A tryptophan on a target helix is the landmark of this site, with small glycine and alanine residues lining the helix before it and arginines just after. The target is the zinc-binding loop region of a homing endonuclease domain-containing protein from Holothuria leucospilota.

Target sequence: MTEEDWTRWAGTVAARLWRKSHRTDQGCIVWDGAKTKARSNATPYGYLRLKVPGGGERKTMRVHVLAYLVESICVRELLLAQDRDFDISHRCHNSLCINFSHLSAEERYVNNSRKTCHNSGQCQGHQAYEDCIFV

The starting design is a 65-residue minibinder: NKEKKLKELKKDFINIIRRAIRVYFYLVEEEGENEKEVYKEVKKSLEKDLKIIFKLFEEFLKEIQ

This is the structural model for those sequences.
């Protein structure tokens, strides 16, 4: 997988995300495309089917993960390897937001701690990771 | 904290510009879409985005007075 192939792929993804999203008055960028179905306990997420870099088959990926990937090279390999202890978390608590500025690449336990912030209405802080934007 | 809020606004503003430029050049140069039509689409979206960010910046300025 060359850097040129990665750059072209990232551009394709960026354009697709751009066309099916809108910014809210609070600054979130909300996904307007396909979403996972809400179930009794399930949080909805946006998704796209696309070819991954170097892959021959189309895969389904979450749009907020894609939004992060196109902006950050440093976590690309971890996300593509599907590291189970690593999440792209919403600091805004809007699961359909794809604004890179509202997303944080962090360990799952840090992401889980953000649920406490949301439930309490007050950010508790997240050590080396940025605070929640909204609660 | 005012410093954290300013940092978030700066970050969002930079990303608005980067995203608009990236999308424009990709659609025109890689996808071969019509330059004038892409310009109109991107410009409209950018103007909407900047209006929102300026509103958020005005709210920030009121908080620090």

Two binder helices meet around that tryptophan, target Trp18. The first spans the site, from charged target loops around Arg91 and Asp131 to the target helix at Gly11, while the second covers target Arg23. Below, swaps and unqualified residues belong to the binder, and the incumbent is the best design so far. All structures and binding changes here come from a computational model, with nothing measured at the bench.

## Trial 1: Lys7 and Asn15

With p.Lys7Arg + p.Asn15Gln, computed binding goes up. Lys7, early in the first helix, only grazes target Glu130, and arginine finds no lasting partner. At position 15, the longer glutamine trades a hydrogen bond to target Ser101 for contact with target Phe100. That looks the likelier source of the gain, though neither swap is isolated. Both carry forward.

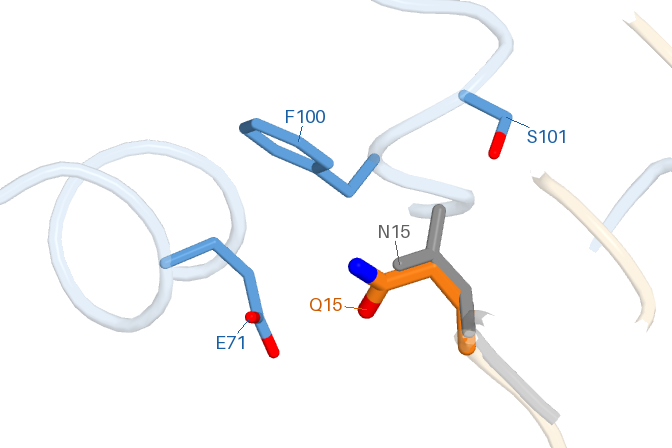
The p.Asn15Gln swap, old side chain in gray and new in orange, with target Glu71, Phe100 and Ser101 in blue. These views use one predicted model apiece and draw its polar contacts as dashes; the text follows the consensus of the predictions, so the two can differ.

## Trial 2: Asp12, Leu27 and Glu41

The combination p.Asp12Ser + p.Leu27Asp + p.Glu41Gln brings a large predicted loss. In the incumbent, Asp12 hydrogen-bonds to target Asn99 and Ser101, Leu27 lies against target Ala15 and Arg19, and Glu41 touches target Trp18 while pairing with target Arg19. The model cannot place the variant reliably, so the damage could come from lost polar contacts, a charge replacing leucine, or both.

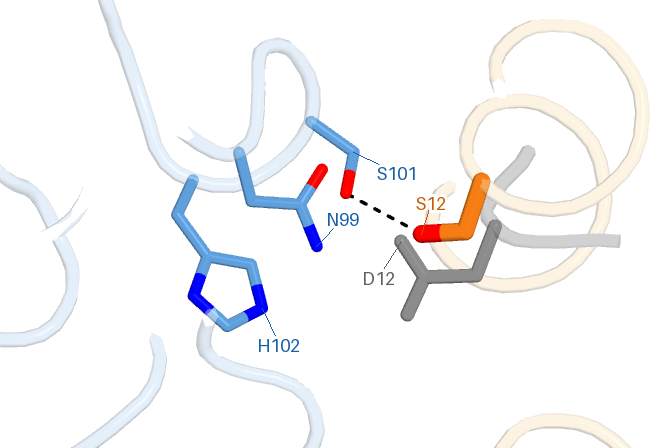
The p.Asp12Ser swap beside target Asn99, Ser101 and His102.

## Trial 3: Val23 and Leu27

Together, p.Val23Trp + p.Leu27Glu are predicted to destabilize the complex severely. Val23 sits against target Trp18, where a bulky indole may not fit. Glutamate at 27 could in principle pair with target Arg19, but gives up leucine's nonpolar surface beside target Ala15. No dependable arrangement emerges to check either idea.

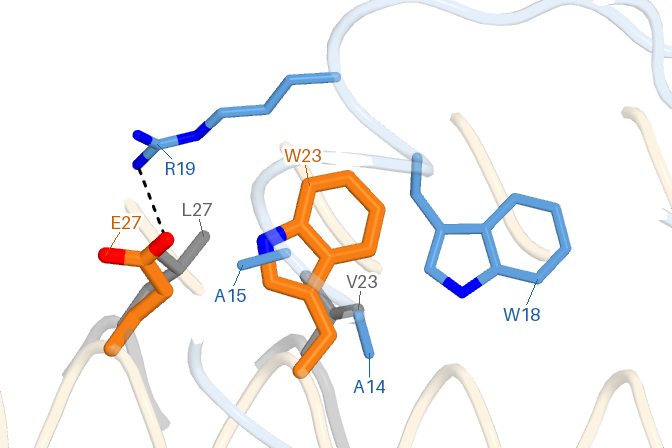
The p.Val23Trp + p.Leu27Glu swaps with target Ala14, Ala15, Trp18 and Arg19.

## Trial 4: Glu8 and Arg22

Computed binding holds about level with p.Glu8Asp + p.Arg22Tyr, and the incumbent stays. The shorter acid at 8 keeps the salt bridge to target Arg91. Tyr22 gives up arginine's bridge to target Glu71, instead lying across target Ala10, Gly11 and Ala14 and hydrogen-bonding to the target backbone at Thr7 and Gly11. The swaps may each be neutral, or they may cancel.

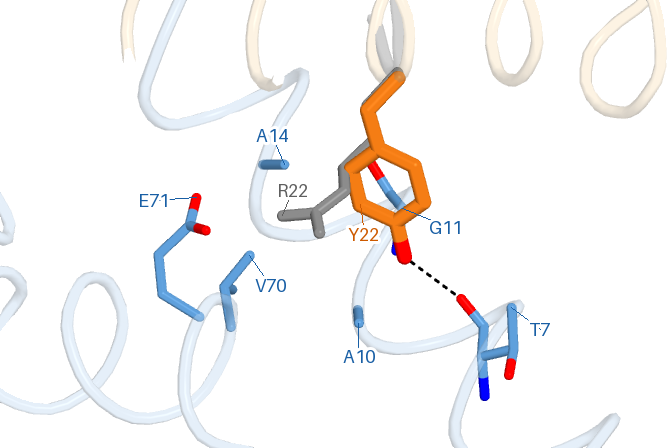
The p.Arg22Tyr swap among target Thr7, Ala10, Gly11, Ala14 and Glu71.

## Trial 5: Tyr26 and Glu33

A design carrying p.Tyr26Ser + p.Glu33Trp is far less likely to bind, by the model. Tyr26 covers target Gly11, Thr12 and Ala15 and hydrogen-bonds to the threonine. Such small residues leave room for a ring that serine presumably cannot fill. The salt bridge from Glu33, in the binder's loop, to target Arg19 is also removed, and the variant's placement is uncertain.

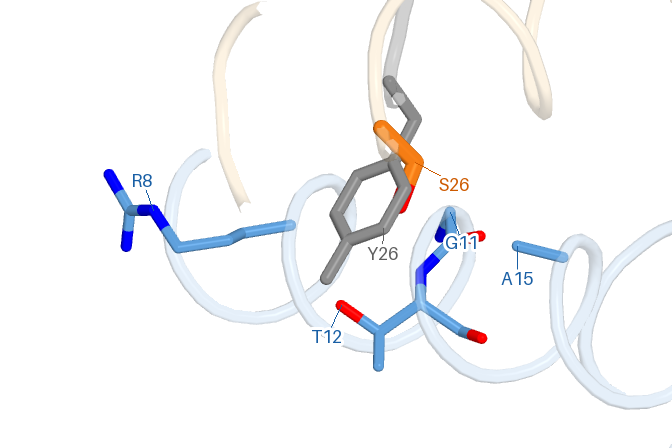
The p.Tyr26Ser swap facing target Arg8, Gly11, Thr12 and Ala15.

## Trial 6: Arg18

On its own, p.Arg18Lys leaves predicted binding essentially unchanged and is not kept. Arg18 forms a salt bridge with target Glu71, whereas the shorter lysine makes no consistent contact. That bridge seems dispensable here, perhaps because Arg22 also pairs with the same glutamate.

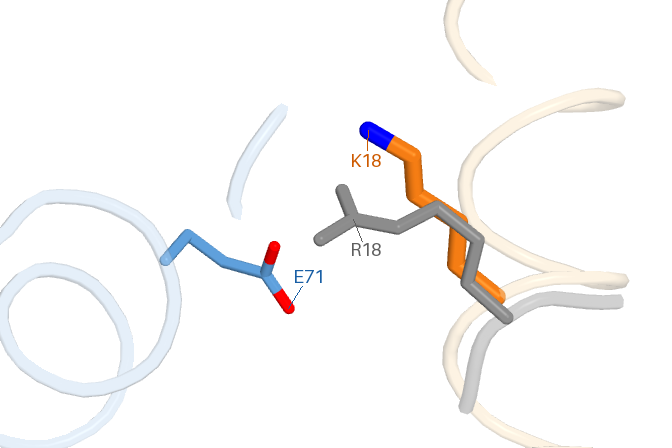
The p.Arg18Lys swap with target Glu71.

## Trial 7: Lys4

The swap p.Lys4Arg makes little difference to computed binding, so Lys4 stays. Its salt bridge to target Asp131 gives way to glancing contacts with target Arg91, Asp131 and Cys132. A well-formed ion pair at this end of the helix apparently adds little.

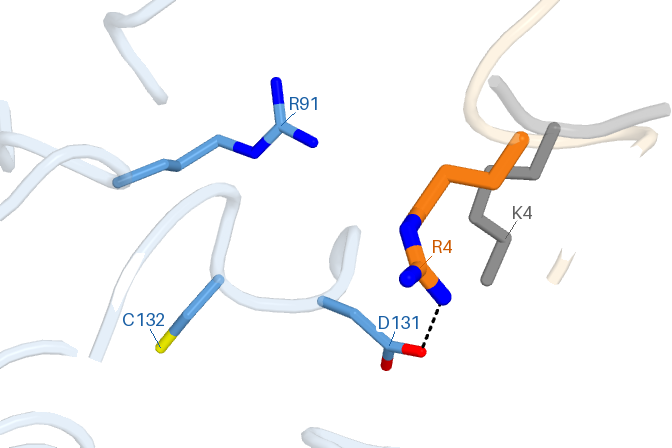
The p.Lys4Arg swap near target Arg91, Asp131 and Cys132.

## Trial 8: Glu8

Taken alone, p.Glu8Asp gives a predicted gain and joins the incumbent. Either acid pairs with target Arg91 and sits near the like charge of target Glu130, so the local contacts do not explain it. However, Asp12 gains a salt bridge to target Arg23, suggesting that the shorter side chain lets the helix settle differently. In trial 4, Tyr22 probably offsets this benefit.

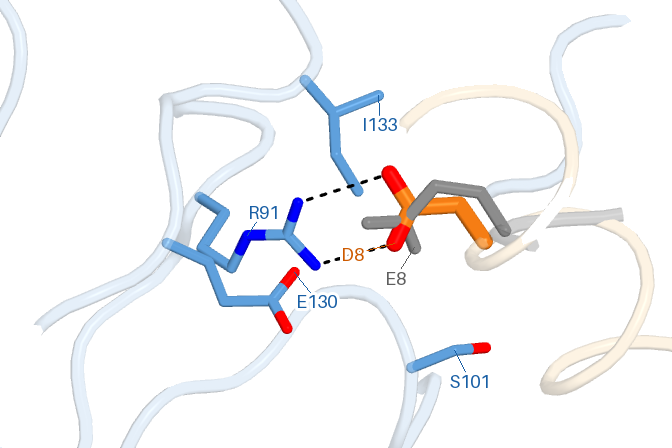
The p.Glu8Asp swap with target Arg91, Ser101, Glu130 and Ile133.

## Trial 9: Arg22, Tyr26 and Ile52

The prediction for p.Arg22Phe + p.Tyr26Gln + p.Ile52Tyr is roughly a tie, leaving the incumbent in place. Phe22 covers target Ala10, Gly11 and Ala14 but cannot pair with target Glu71, and Gln26 retains only target Gly11. On the second helix, Tyr52 stays against target Arg23 and exchanges target Asp25 for target Gln26 and Gly27. Asp12 and Glu30 lose their bridges to target Arg23 and Arg8, respectively. The new aromatic packing may compensate for these losses.

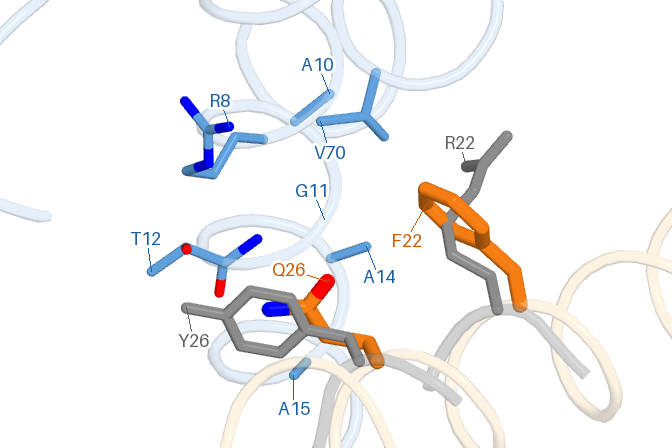
The p.Arg22Phe + p.Tyr26Gln swaps along target Ala10, Gly11, Thr12, Ala14 and Ala15.

## Trial 10: Lys4, Asp12 and Leu27

With p.Lys4Glu + p.Asp12Phe + p.Leu27Lys, computed binding goes down sharply. The variant has no trustworthy docking, but the old contacts suggest reasons. Glu4 would face target Asp131 and Lys27 target Arg19, like charges in each case, while Phe12 cannot reproduce aspartate's polar bonds to target Arg23 and Asn99.

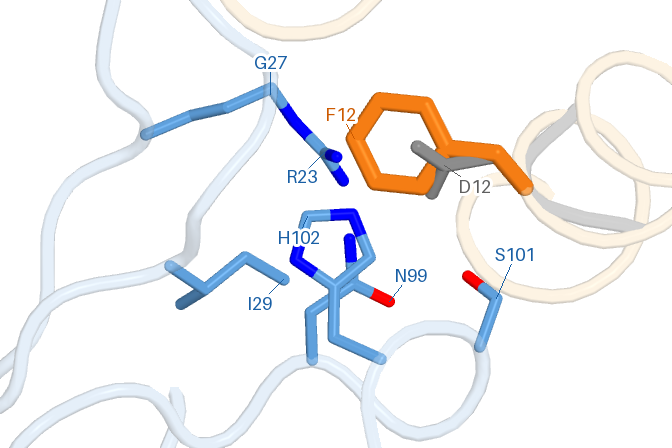
The p.Asp12Phe swap, overlaid on the incumbent's pose, with target Arg23, Asn99, Ser101 and His102.

## Trial 11: Gln15, Arg22 and Tyr26

For p.Gln15Val + p.Arg22Tyr + p.Tyr26Leu, the predicted loss is large. Val15 keeps contact with target Phe100 and adds target Glu71, but Tyr22 and Leu26 touch only target Gly11. Gone are Arg22's salt bridge and Tyr26's hydrogen bond, and Val23 replaces Leu27 against target Ala15. Poorer coverage of the target helix is a plausible cause.

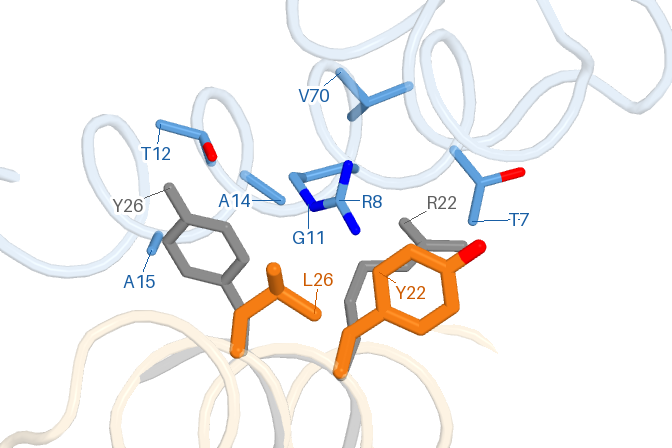
The p.Arg22Tyr + p.Tyr26Leu swaps beside target Gly11, Thr12, Ala14 and Ala15.

## Trial 12: Arg19, Glu30 and Glu41

The set p.Arg19Leu + p.Glu30Ser + p.Glu41Asp is predicted to destabilize the complex greatly. Binder Arg19 and Glu41 both lean on target Trp18, and Glu30 pairs with target Arg8. Shortening them may loosen the fit around the indole while removing an ion pair, though the modelled complex is too uncertain to show it.

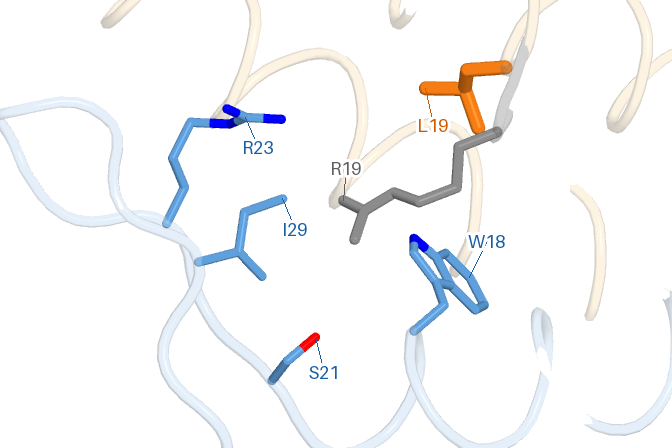
The p.Arg19Leu swap, overlaid on the incumbent's pose, with target Trp18, Ser21, Arg23 and Ile29.

## Trial 13: Lys4, Asp8 and Arg22

After p.Lys4Arg + p.Asp8Pro + p.Arg22Leu, the design is less likely to bind, by the model. Each position trades a salt bridge for simple contact: Arg4 with target Asp131, Pro8 with target Ile133, and Leu22 with target Ala14. Since Arg4 is neutral in trial 7, suspicion falls on the other swaps, including a proline that could distort the helix.

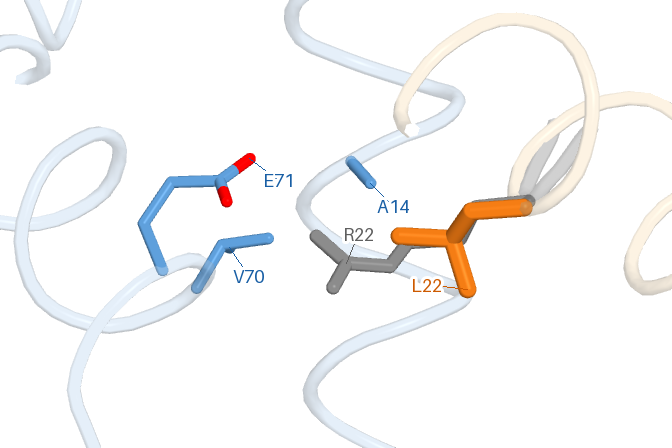
The p.Arg22Leu swap with target Ala14, Val70 and Glu71.

## Trial 14: Arg19

The single swap p.Arg19Phe sends computed binding down. Phenylalanine removes a positive charge near target Arg23, keeps contact with target Trp18 and adds target Ala14, all locally attractive. Yet Asp12 loses its bridge to target Arg23, and Leu27 leaves target Ala15 and Arg19. New hydrogen bonds, from Asp12 to target His102 and Gln15 to target Arg23, apparently do not make up the difference.

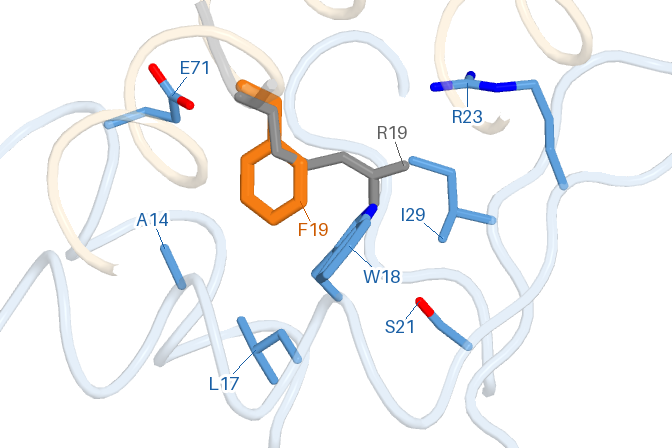
The p.Arg19Phe swap among target Ala14, Leu17, Trp18 and Arg23.

## Trial 15: Asp12, Val23 and Val42

Combining p.Asp12Phe + p.Val23Ile + p.Val42Ile produces a steep predicted loss, with no reliable binding geometry. Phe12 again removes the acid that engages target Arg23 and Asn99. The valines, one from each helix, touch target Trp18, where even slightly larger side chains might crowd the ring. These effects cannot be separated here.

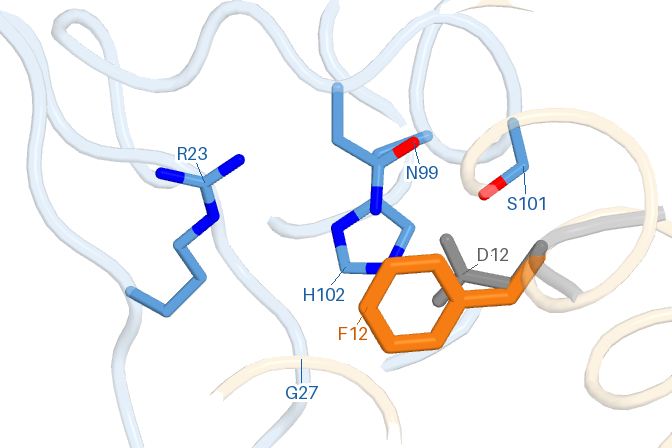
The p.Asp12Phe swap near target Arg23, Gly27, Asn99, Ser101 and His102.

## Trial 16: Asp12, Arg19 and Asp49

Under p.Asp12Gly + p.Arg19Tyr + p.Asp49Arg, computed binding falls far below the incumbent's. Asp12 and Asp49 engage target Arg23 from separate helices, and the variant removes one charge and reverses the other. Glycine also tends to weaken helices, and Tyr19 changes what meets target Trp18. Any of these could explain why the model cannot seat the binder convincingly.

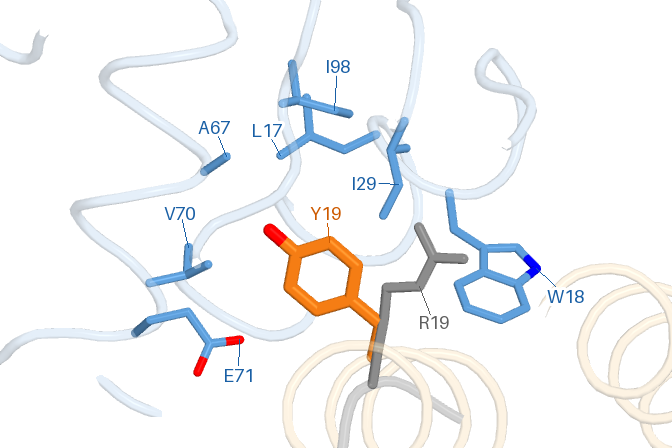
The p.Arg19Tyr swap, overlaid on the incumbent's pose, with target Leu17, Trp18, Ile29, Val70 and Glu71.

## Trial 17: Gln15, Arg18 and Glu33

The swaps p.Gln15Leu + p.Arg18Lys + p.Glu33Gln are predicted to stabilize the complex, and all are kept. Leu15 extends glutamine's contact with target Phe100 to target Glu71 and Ser101, and Lys18 now both rests against and pairs with target Glu71. Gln33 only brushes target Arg19, losing the salt bridge. Elsewhere, Leu27 leaves target Ala15 and Arg19, and Lys11 is no longer near the like charge of target Arg91. With Lys18 neutral in trial 6, leucine's hydrophobic fit is an appealing explanation, but it is not isolated.

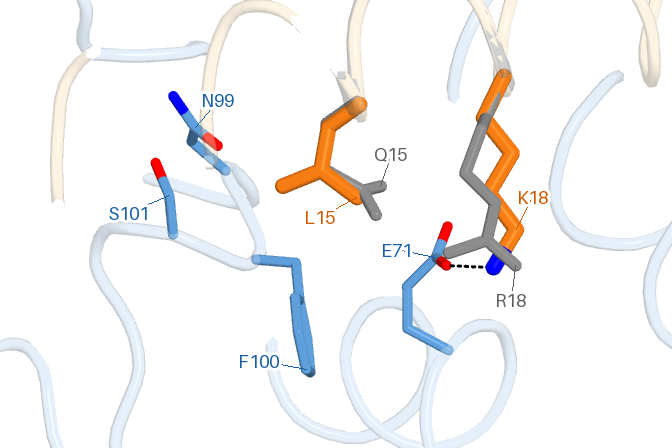
The p.Gln15Leu + p.Arg18Lys swaps with target Glu71, Asn99, Phe100 and Ser101.

## The final design and what the target wants

The best design overall comes from trial 17: NKEKKLRDLKKDFILIIKRAIRVYFYLVEEEGQNEKEVYKEVKKSLEKDLKIIFKLFEEFLKEIQ

It differs from the start by p.Lys7Arg + p.Glu8Asp + p.Asn15Leu + p.Arg18Lys + p.Glu33Gln, a large predicted gain with a confidently modelled interface. Leu27 now meets target Trp18, and Glu31 pairs with target Arg19.

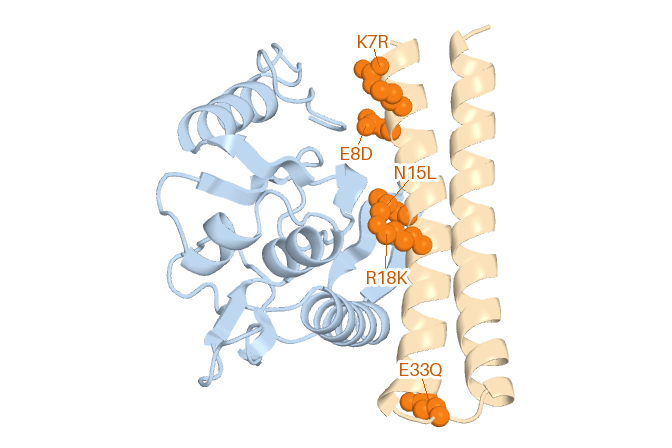
The final complex, with the target pale blue, the binder pale orange and side chains that differ from the start as orange spheres.

The predictions favor enclosing target Trp18 with Arg19, Val23, Leu27, Glu41, Val42 and Ser45, and offering target Arg23 acids at 12 and 49. They prefer aspartate to glutamate at 8, facing target Arg91, which is the only gain traced to a single swap. Leucine at 15 appears to suit target Phe100. The small residues around target Gly11 seem to want broad coverage, supplied by Tyr26 and by Arg22, which also reaches target Glu71, although Phe22 with Gln26 is tolerated alongside Tyr52. Positions 4 and 18 accept either lysine or arginine.

The predictions disfavor phenylalanine at 19, despite its attractive local contacts. Every variant that replaces Asp12, enlarges Val23 or puts a charge at 27 suffers a large predicted loss. Those swaps always come with others, so their individual costs remain uncertain, but they are the first to avoid.